# Side-chain changes in a minibinder designed against ribonuclease VapC

Target, ribonuclease VapC: MLYLLDTNSYIYLLSGTYPSLASRVAASDAGSIGMSAIVFAELAIGSANGKLPPIDVIDDILAATPLIAFDEVAARAYARVPFRRARFDRLLAAHALSIGAVVVTNNEADFADVPGLKIENWTKA

Starting minibinder, 92 residues: QDYSKNLEVPIKMFGERLKERREKVRENPDDPELRRKFRNYVRRLLEFLAESVKENRRAGREISEEELFEIMREYGFPEEDIERLRRLLRED

In silico complex, binder last:
């Protein structure tokens, strides 16, 4: 099973906020967790605006986690995601649909309106 | 309850990356820009770790410094980096 963590899940993982998230990541098979280019973009904008984590830490994630391109299949899948203006989560949902991935999020309601999307919350036991 | 173990996943990754970056500096002794970038990287990484500990503590989560430092040793952080983190944790 392929998993795409949302932006907040990466922040929680890196800061050690949730034991269950840390445990699930540690138990995951090599290569089962990827980073969506959409998540990378959101982290990069945050860093550019002075938020943590710094770009160096984001680059460390990329060395350990494959970056998954947002390609034509993902772009076409975006048409099936219910529209909400100016939302990174809409693009992440499309990306996950396009590759059959599960979105890992602590904000399930943000994705509950997307037909066919698999969602898991690793901050819960 | 001690939350230091929640940081083991990122610390393992950081330790691997720190080793790789240090080796690159060692392999390029005549490149002062690479040395400067490495020093800046270490500083930013330790500041991020310090802020992560402080944020957990502000949220009421206990972090044992000795357990955290032992995790850092296990994953290859040198003692000078651990002492730098200790000093950062004493700053407000």

The site on VapC includes a largely nonpolar surface formed by L13, L14, L52, P53, P54 and V57. On one side lie S15 and the loop from G16 to Y18, followed by P19, A22 and A26. On the other, a helix presents the acidic D56 and D60 beside I61, A63 and A64. The binder covers this site with its first two helices.

All structures and effects on binding described here are computed, reflecting how a structure prediction model judges the interface, and none is measured. Each trial alters the parent sequence, meaning the best design up to that point, and is compared with it. Changes are always made in the binder.

## The beginning of helix 1 and the aromatic face of helix 2

The first trial makes N6T in helix 1, where the asparagine lies against target G16 and P19 and hydrogen-bonds to the G16 backbone. The variant ranks better, and N6T enters the parent sequence. Threonine keeps both neighbours without the hydrogen bond. Elsewhere, binder F14 reaches target L14, and binder V9 trades target A26 for A22. A compact side chain may let the helix settle more closely against the loop.

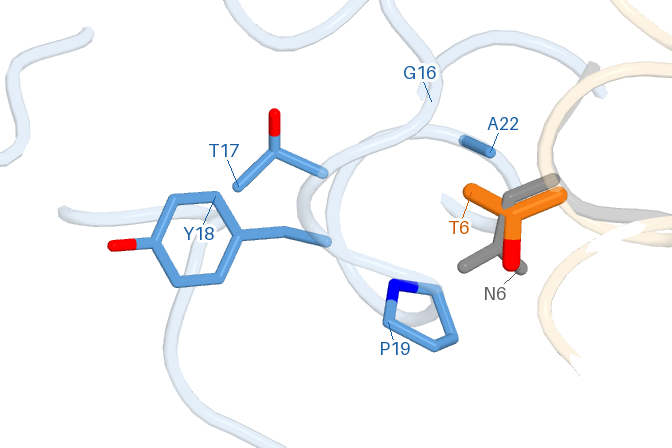
N6T beside target G16, T17, Y18, P19 and A22, with the old side chain in gray, the new one in orange and the target's residues in blue. Throughout, dashed lines are the polar contacts of just the one model drawn; a bond that most other predictions lack is treated as absent in the text.

Trial 2 combines Y41F/F48V in helix 2. Y41 rests against target D56 and D60 and hydrogen-bonds to D60, while F48 spans target L14, L52, P53, P54 and V57. The pair ranks far worse. The model cannot place this binder reliably, so there are no new contacts to interpret. Losing either the hydroxyl or the broad ring could be responsible.

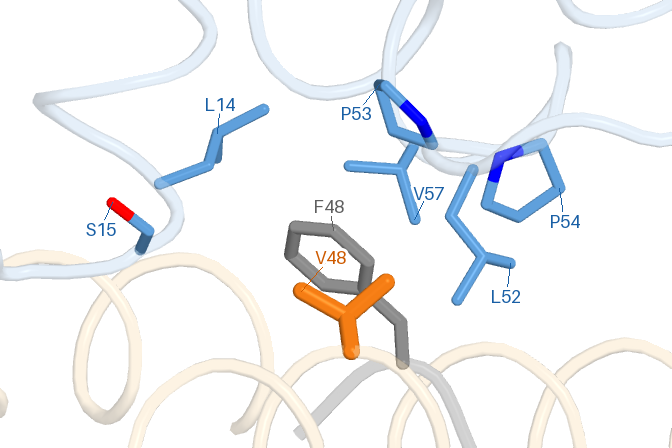
F48V with target L14, L52, P53, P54 and V57.

In trial 3, F48L alone replaces the ring that covers that nonpolar surface. It comes out behind in the prediction. Leucine still meets target L52, P53 and V57 but no longer reaches L14 or P54. Hydrophobicity alone seems insufficient here, probably because a smaller, branched side chain cannot span the patch.

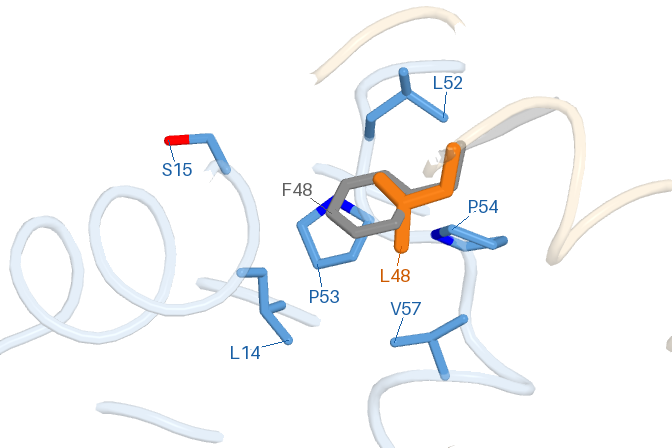
F48L among target L14, L52, P53, P54 and V57.

Trial 4 turns to Y3Q near the binder's N-terminus, where the tyrosine touches target T17 and P19 in the current parent sequence. The ranking is essentially unchanged, and tyrosine stays. Glutamine retains P19 and gives up T17, suggesting that the ring contributes little at this edge.

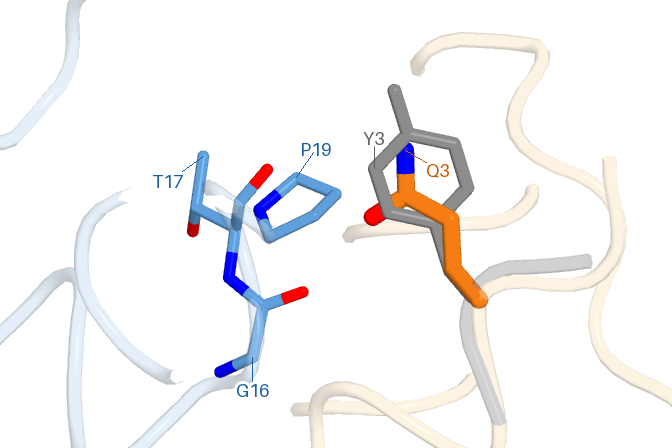
Y3Q near target G16, T17 and P19.

## Contacts around target S15 and D60

R21Y/S52H, in trial 5, alters both helices. R21 forms a salt bridge with target D60, and binder S52 sits against target S15. This design falls far behind in the prediction and has no dependable bound arrangement. Tyrosine removes a complementary charge, and histidine may crowd a space suited to serine, but the two effects cannot be separated.

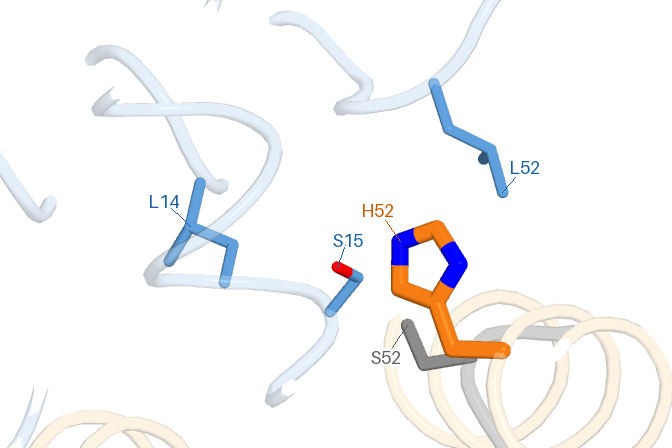
S52H with target L14, S15 and L52.

Trial 6 introduces R17V/N56Y. Binder R17, in helix 1, lies along target D60 and A63 and pairs its charge with D60; binder N56, in helix 2, hydrogen-bonds to the backbone of target S15. The result ranks far worse, with the binder's position left uncertain. Valine cannot form the salt bridge and tyrosine is unlikely to reproduce the short amide's geometry, so either change might account for it.

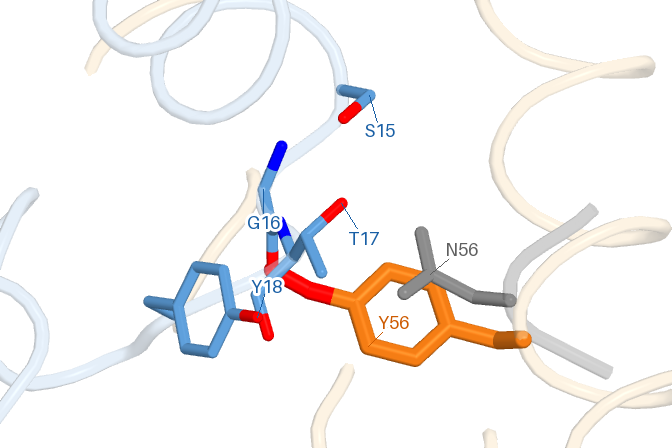
N56Y beside target S15, G16, T17 and Y18.

Trial 7 pairs F48M/S52L, replacing the ring over target L14, L52, P53, P54 and V57 and the serine next to target S15. It comes out far behind, and no convincing complex emerges. Flexible methionine may cover the patch poorly, or leucine may be too large beside S15. Both substitutions of binder S52 add bulk, but each comes with another change, so a size limit remains conjecture.

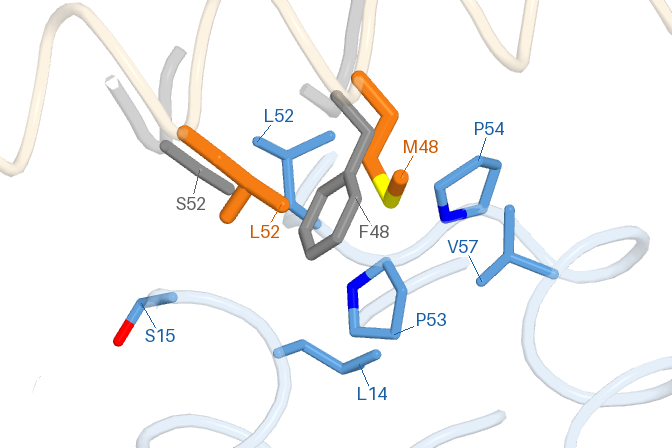
F48M/S52L with target L14, S15, L52, P53, P54 and V57.

With R17Q/F48L, trial 8 changes the arginine that contacts target D60 and A63 along with the ring on the nonpolar patch. The variant ranks worse. Glutamine still touches D60 but loses the salt bridge and A63, while leucine again misses target L14 and P54. Since F48L ranks worse by itself, this trial establishes no separate cost for R17Q.

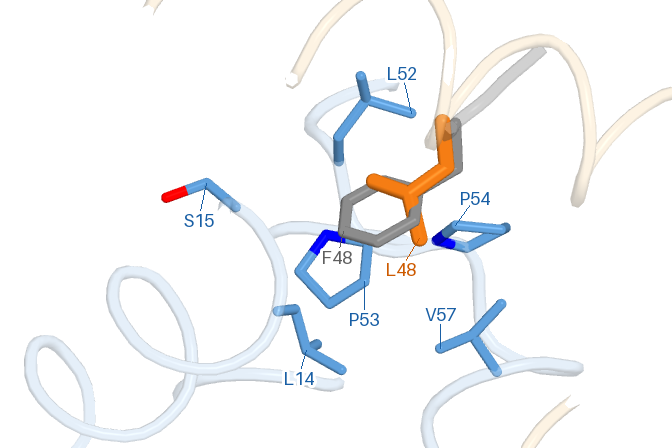
F48L, from the paired change, against target L14, L52, P53, P54 and V57.

## The acidic helix and its nonpolar neighbours

Trial 9 makes Y41R, replacing the tyrosine that touches target D56 and hydrogen-bonds to D60. The prediction puts it behind the parent sequence. Arginine nevertheless forms salt bridges with both aspartates and a hydrogen bond to the D56 backbone. Binder L45 gains target V57, but binder F14 loses target L14 and binder R44 loses target P54. Exposed charge pairs compete with water, and here they may not compensate for the missing ring and the shifted packing.

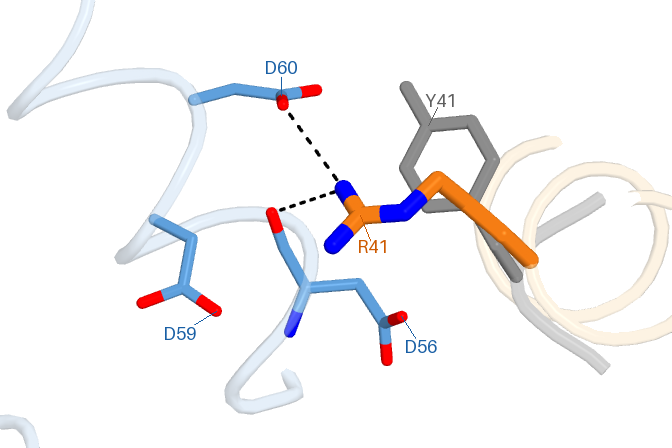
Y41R facing target D56, D59 and D60.

Trial 10 applies P10D/R21Q to helix 1, where P10 contacts target L14 and R21 is paired with target D60. It ranks far worse, and the model finds no trustworthy placement. Aspartate would put a charge against a nonpolar side chain, while glutamine removes a salt bridge; either is a plausible cause.

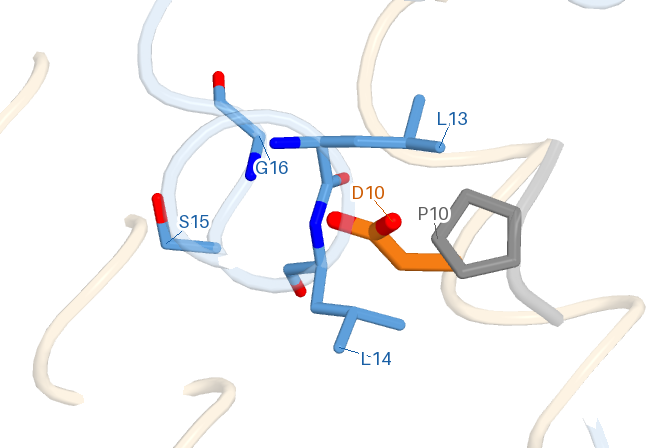
P10D near target L13, L14, S15 and G16.

In trial 11, M13I/Y41R changes the helix 1 methionine lying against target D60, I61 and A64, together with the tyrosine over D56 and D60. The combination comes out behind. Isoleucine keeps the methionine's partners, and arginine repeats its contacts and nearby shifts from trial 9; binder V9 also loses target A22. Y41R may be enough to explain the outcome, leaving the effect of M13I unresolved.

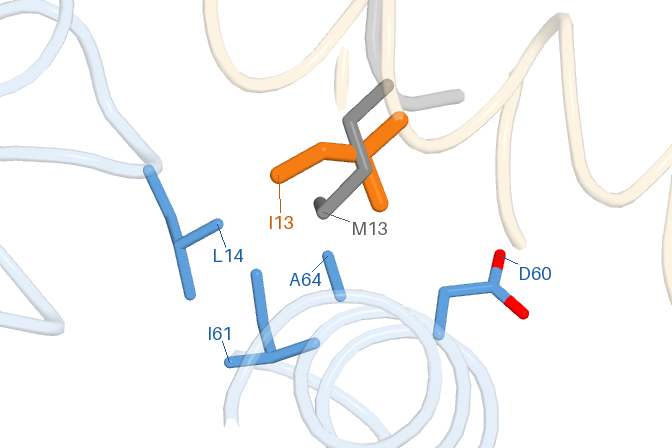
M13I with target L14, D60, I61 and A64.

Trial 12 makes F14E in helix 1, where the phenylalanine now contacts target L14 and V57. This single change ranks far worse. Glutamate leaves both and lies against target D60, bringing like charges together. Binder Y41 loses its contact and hydrogen bond with D60, and binder M13 loses target A64. Repulsion and lost nonpolar burial probably act together.

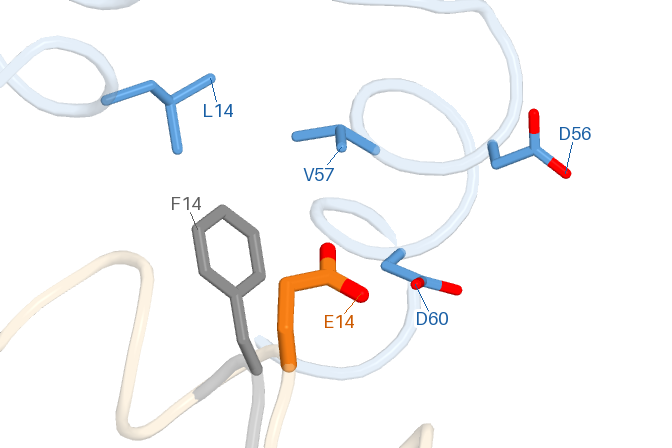
F14E among target L14, D56, V57 and D60.

Y3W/F48I follows in trial 13, exchanging the tyrosine beside target T17 and P19 and the phenylalanine that stretches from target L14 to P54. The pair comes out far behind in the prediction, without a well-defined binding position. The leucine result makes position 48 the likelier cause, although tolerance of glutamine at position 3 does not guarantee room for tryptophan.

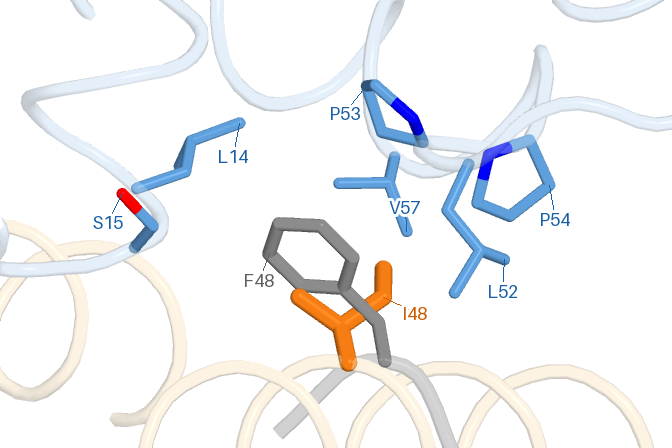
F48I with target L14, L52, P53, P54 and V57.

## The rim and centre of the interface

Trial 14 combines L7F/R44S. L7, in helix 1, rests on target S15 and G16; R44, in helix 2, touches target P54 and forms a salt bridge with D56. The design ranks better, and both changes join N6T in the parent sequence. Phenylalanine keeps the leucine's partners, whereas serine only grazes P54 and D56. A flat ring may suit the backbone exposed at glycine, or shortening the arginine may relieve crowding. Neither change is isolated, but the salt bridge appears dispensable in this combination.

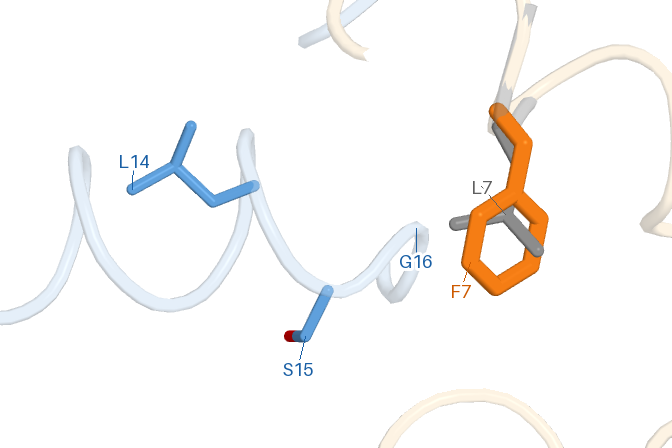
L7F against target L14, S15 and G16.

Trial 15 reverses a charge with E74K in helix 3, at a position with no persistent target contact. It ranks about level with the parent sequence and is not kept. Lysine is equally uninvolved, consistent with a position away from the interface.

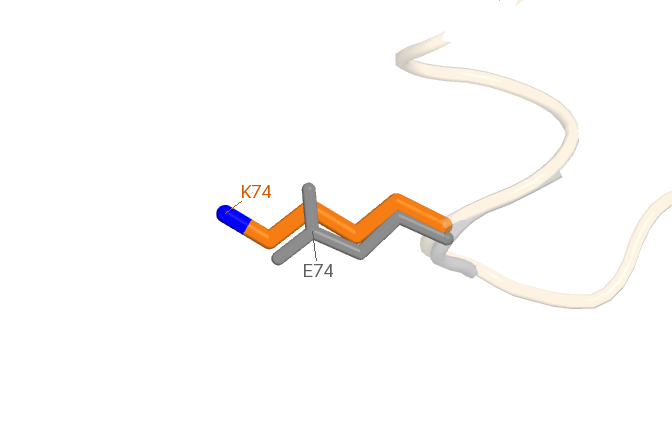
E74K, with no target residue close enough to be drawn.

Trial 16 introduces F14Y/L45F. Binder F14 contacts target L14 and V57, and binder L45, in helix 2, only brushes V57. The variant ranks far worse, and its docking is unresolved. Both changes add bulk near V57, so crowding is possible, as is a penalty for burying the new hydroxyl.

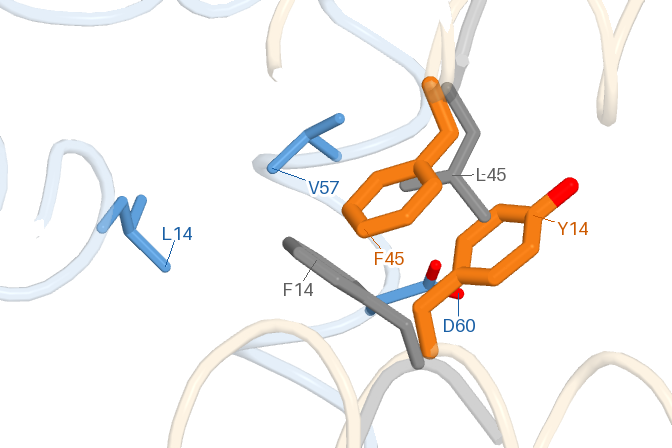
F14Y/L45F around target L14, V57 and D60.

In trial 17, P10V/M13I alters the proline against target L14 and the methionine whose earlier partners are target D60, I61 and A64. The pair comes out ahead in the prediction, and both changes are carried forward. Valine contacts target L13 as well as L14, while binder V9 loses L13, and isoleucine touches only A64. Binder F14 gains target D60, and binder R17 recovers its salt bridge to that residue. Replacing proline restores a backbone amide hydrogen and may regularize helix 1, while isoleucine may leave more room around D60. Their individual shares are unknown.

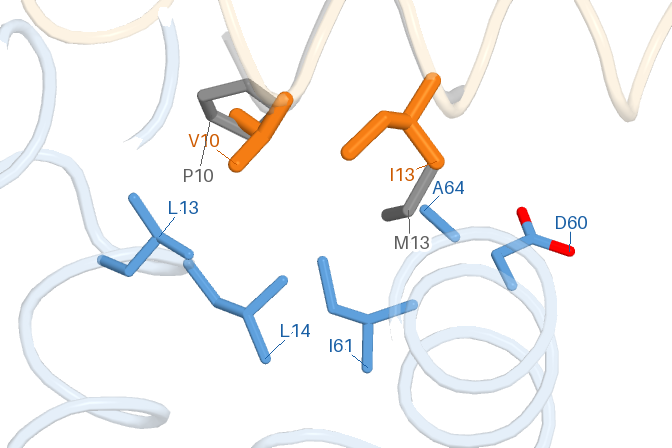
P10V/M13I with target L13, L14, D60, I61 and A64.

Trial 18 makes Y41F alone, removing the hydroxyl from the ring that lies over target D56 and hydrogen-bonds to D60. It ranks far worse, and the model no longer positions the binder with confidence. The hydroxyl therefore appears important, and its loss could also explain trial 2. Arginine, which can still make polar contacts with D60, costs less, though on an earlier parent sequence.

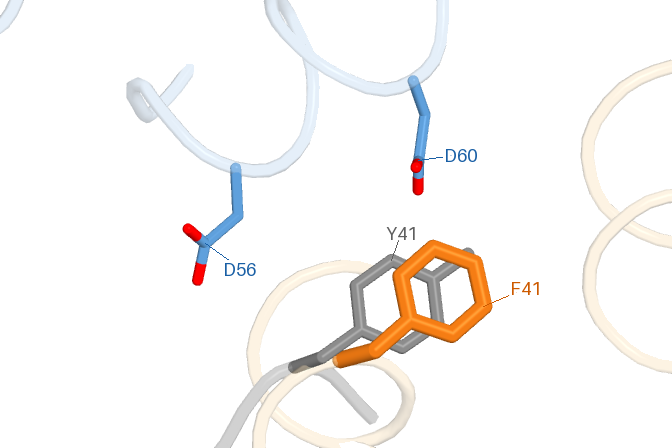
Y41F beside target D56 and D60.

## The complete interface

The best design overall is that of trial 17, carrying N6T/L7F/P10V/M13I/R44S. It ranks far better than the starting design, and its interface is predicted with confidence.

Final sequence: QDYSKTFEVVIKIFGERLKERREKVRENPDDPELRRKFRNYVRSLLEFLAESVKENRRAGREISEEELFEIMREYGFPEEDIERLRRLLRED

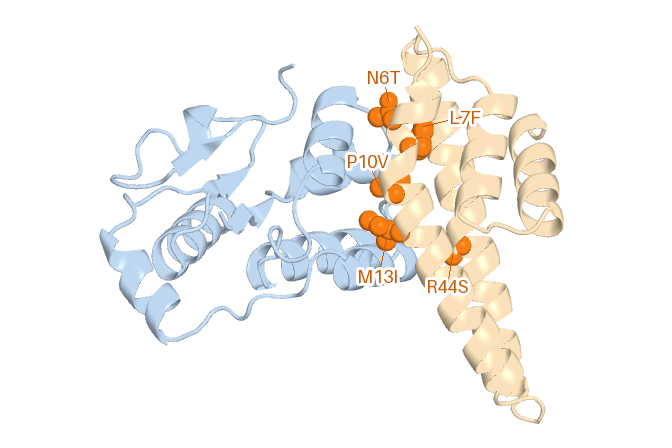
The final complex, with the target in pale blue, the binder in pale orange and the side chains that differ from the start as orange spheres.

The predictions favor a binder anchored by aromatic side chains at positions 14, 41 and 48. Phenylalanine suits position 48, covering target L14, L52, P53, P54 and V57, and position 14, beside target L14 and V57. Position 41 is best served by tyrosine, which provides both a ring and a hydrogen bond to target D60. Binder R17 and R21 supply complementary charge to D60, while binder S52 and N56 meet target S15. These are reasonable to retain, although none is changed alone.

Along helix 1, the predictions favor compact threonine at position 6 and, as parts of paired changes, phenylalanine at 7, valine at 10 and isoleucine at 13. Serine at 44 accompanies the phenylalanine at 7, and positions 3 and 74 tolerate glutamine and lysine respectively. The predictions argue most clearly against a negative charge at 14, a smaller aliphatic side chain at 48, and removing the hydroxyl at 41 or trading that tyrosine for salt bridges. With less certainty, they also discourage a charge at 10 and added bulk near target S15 from position 52 or near target V57 from positions 14 and 45.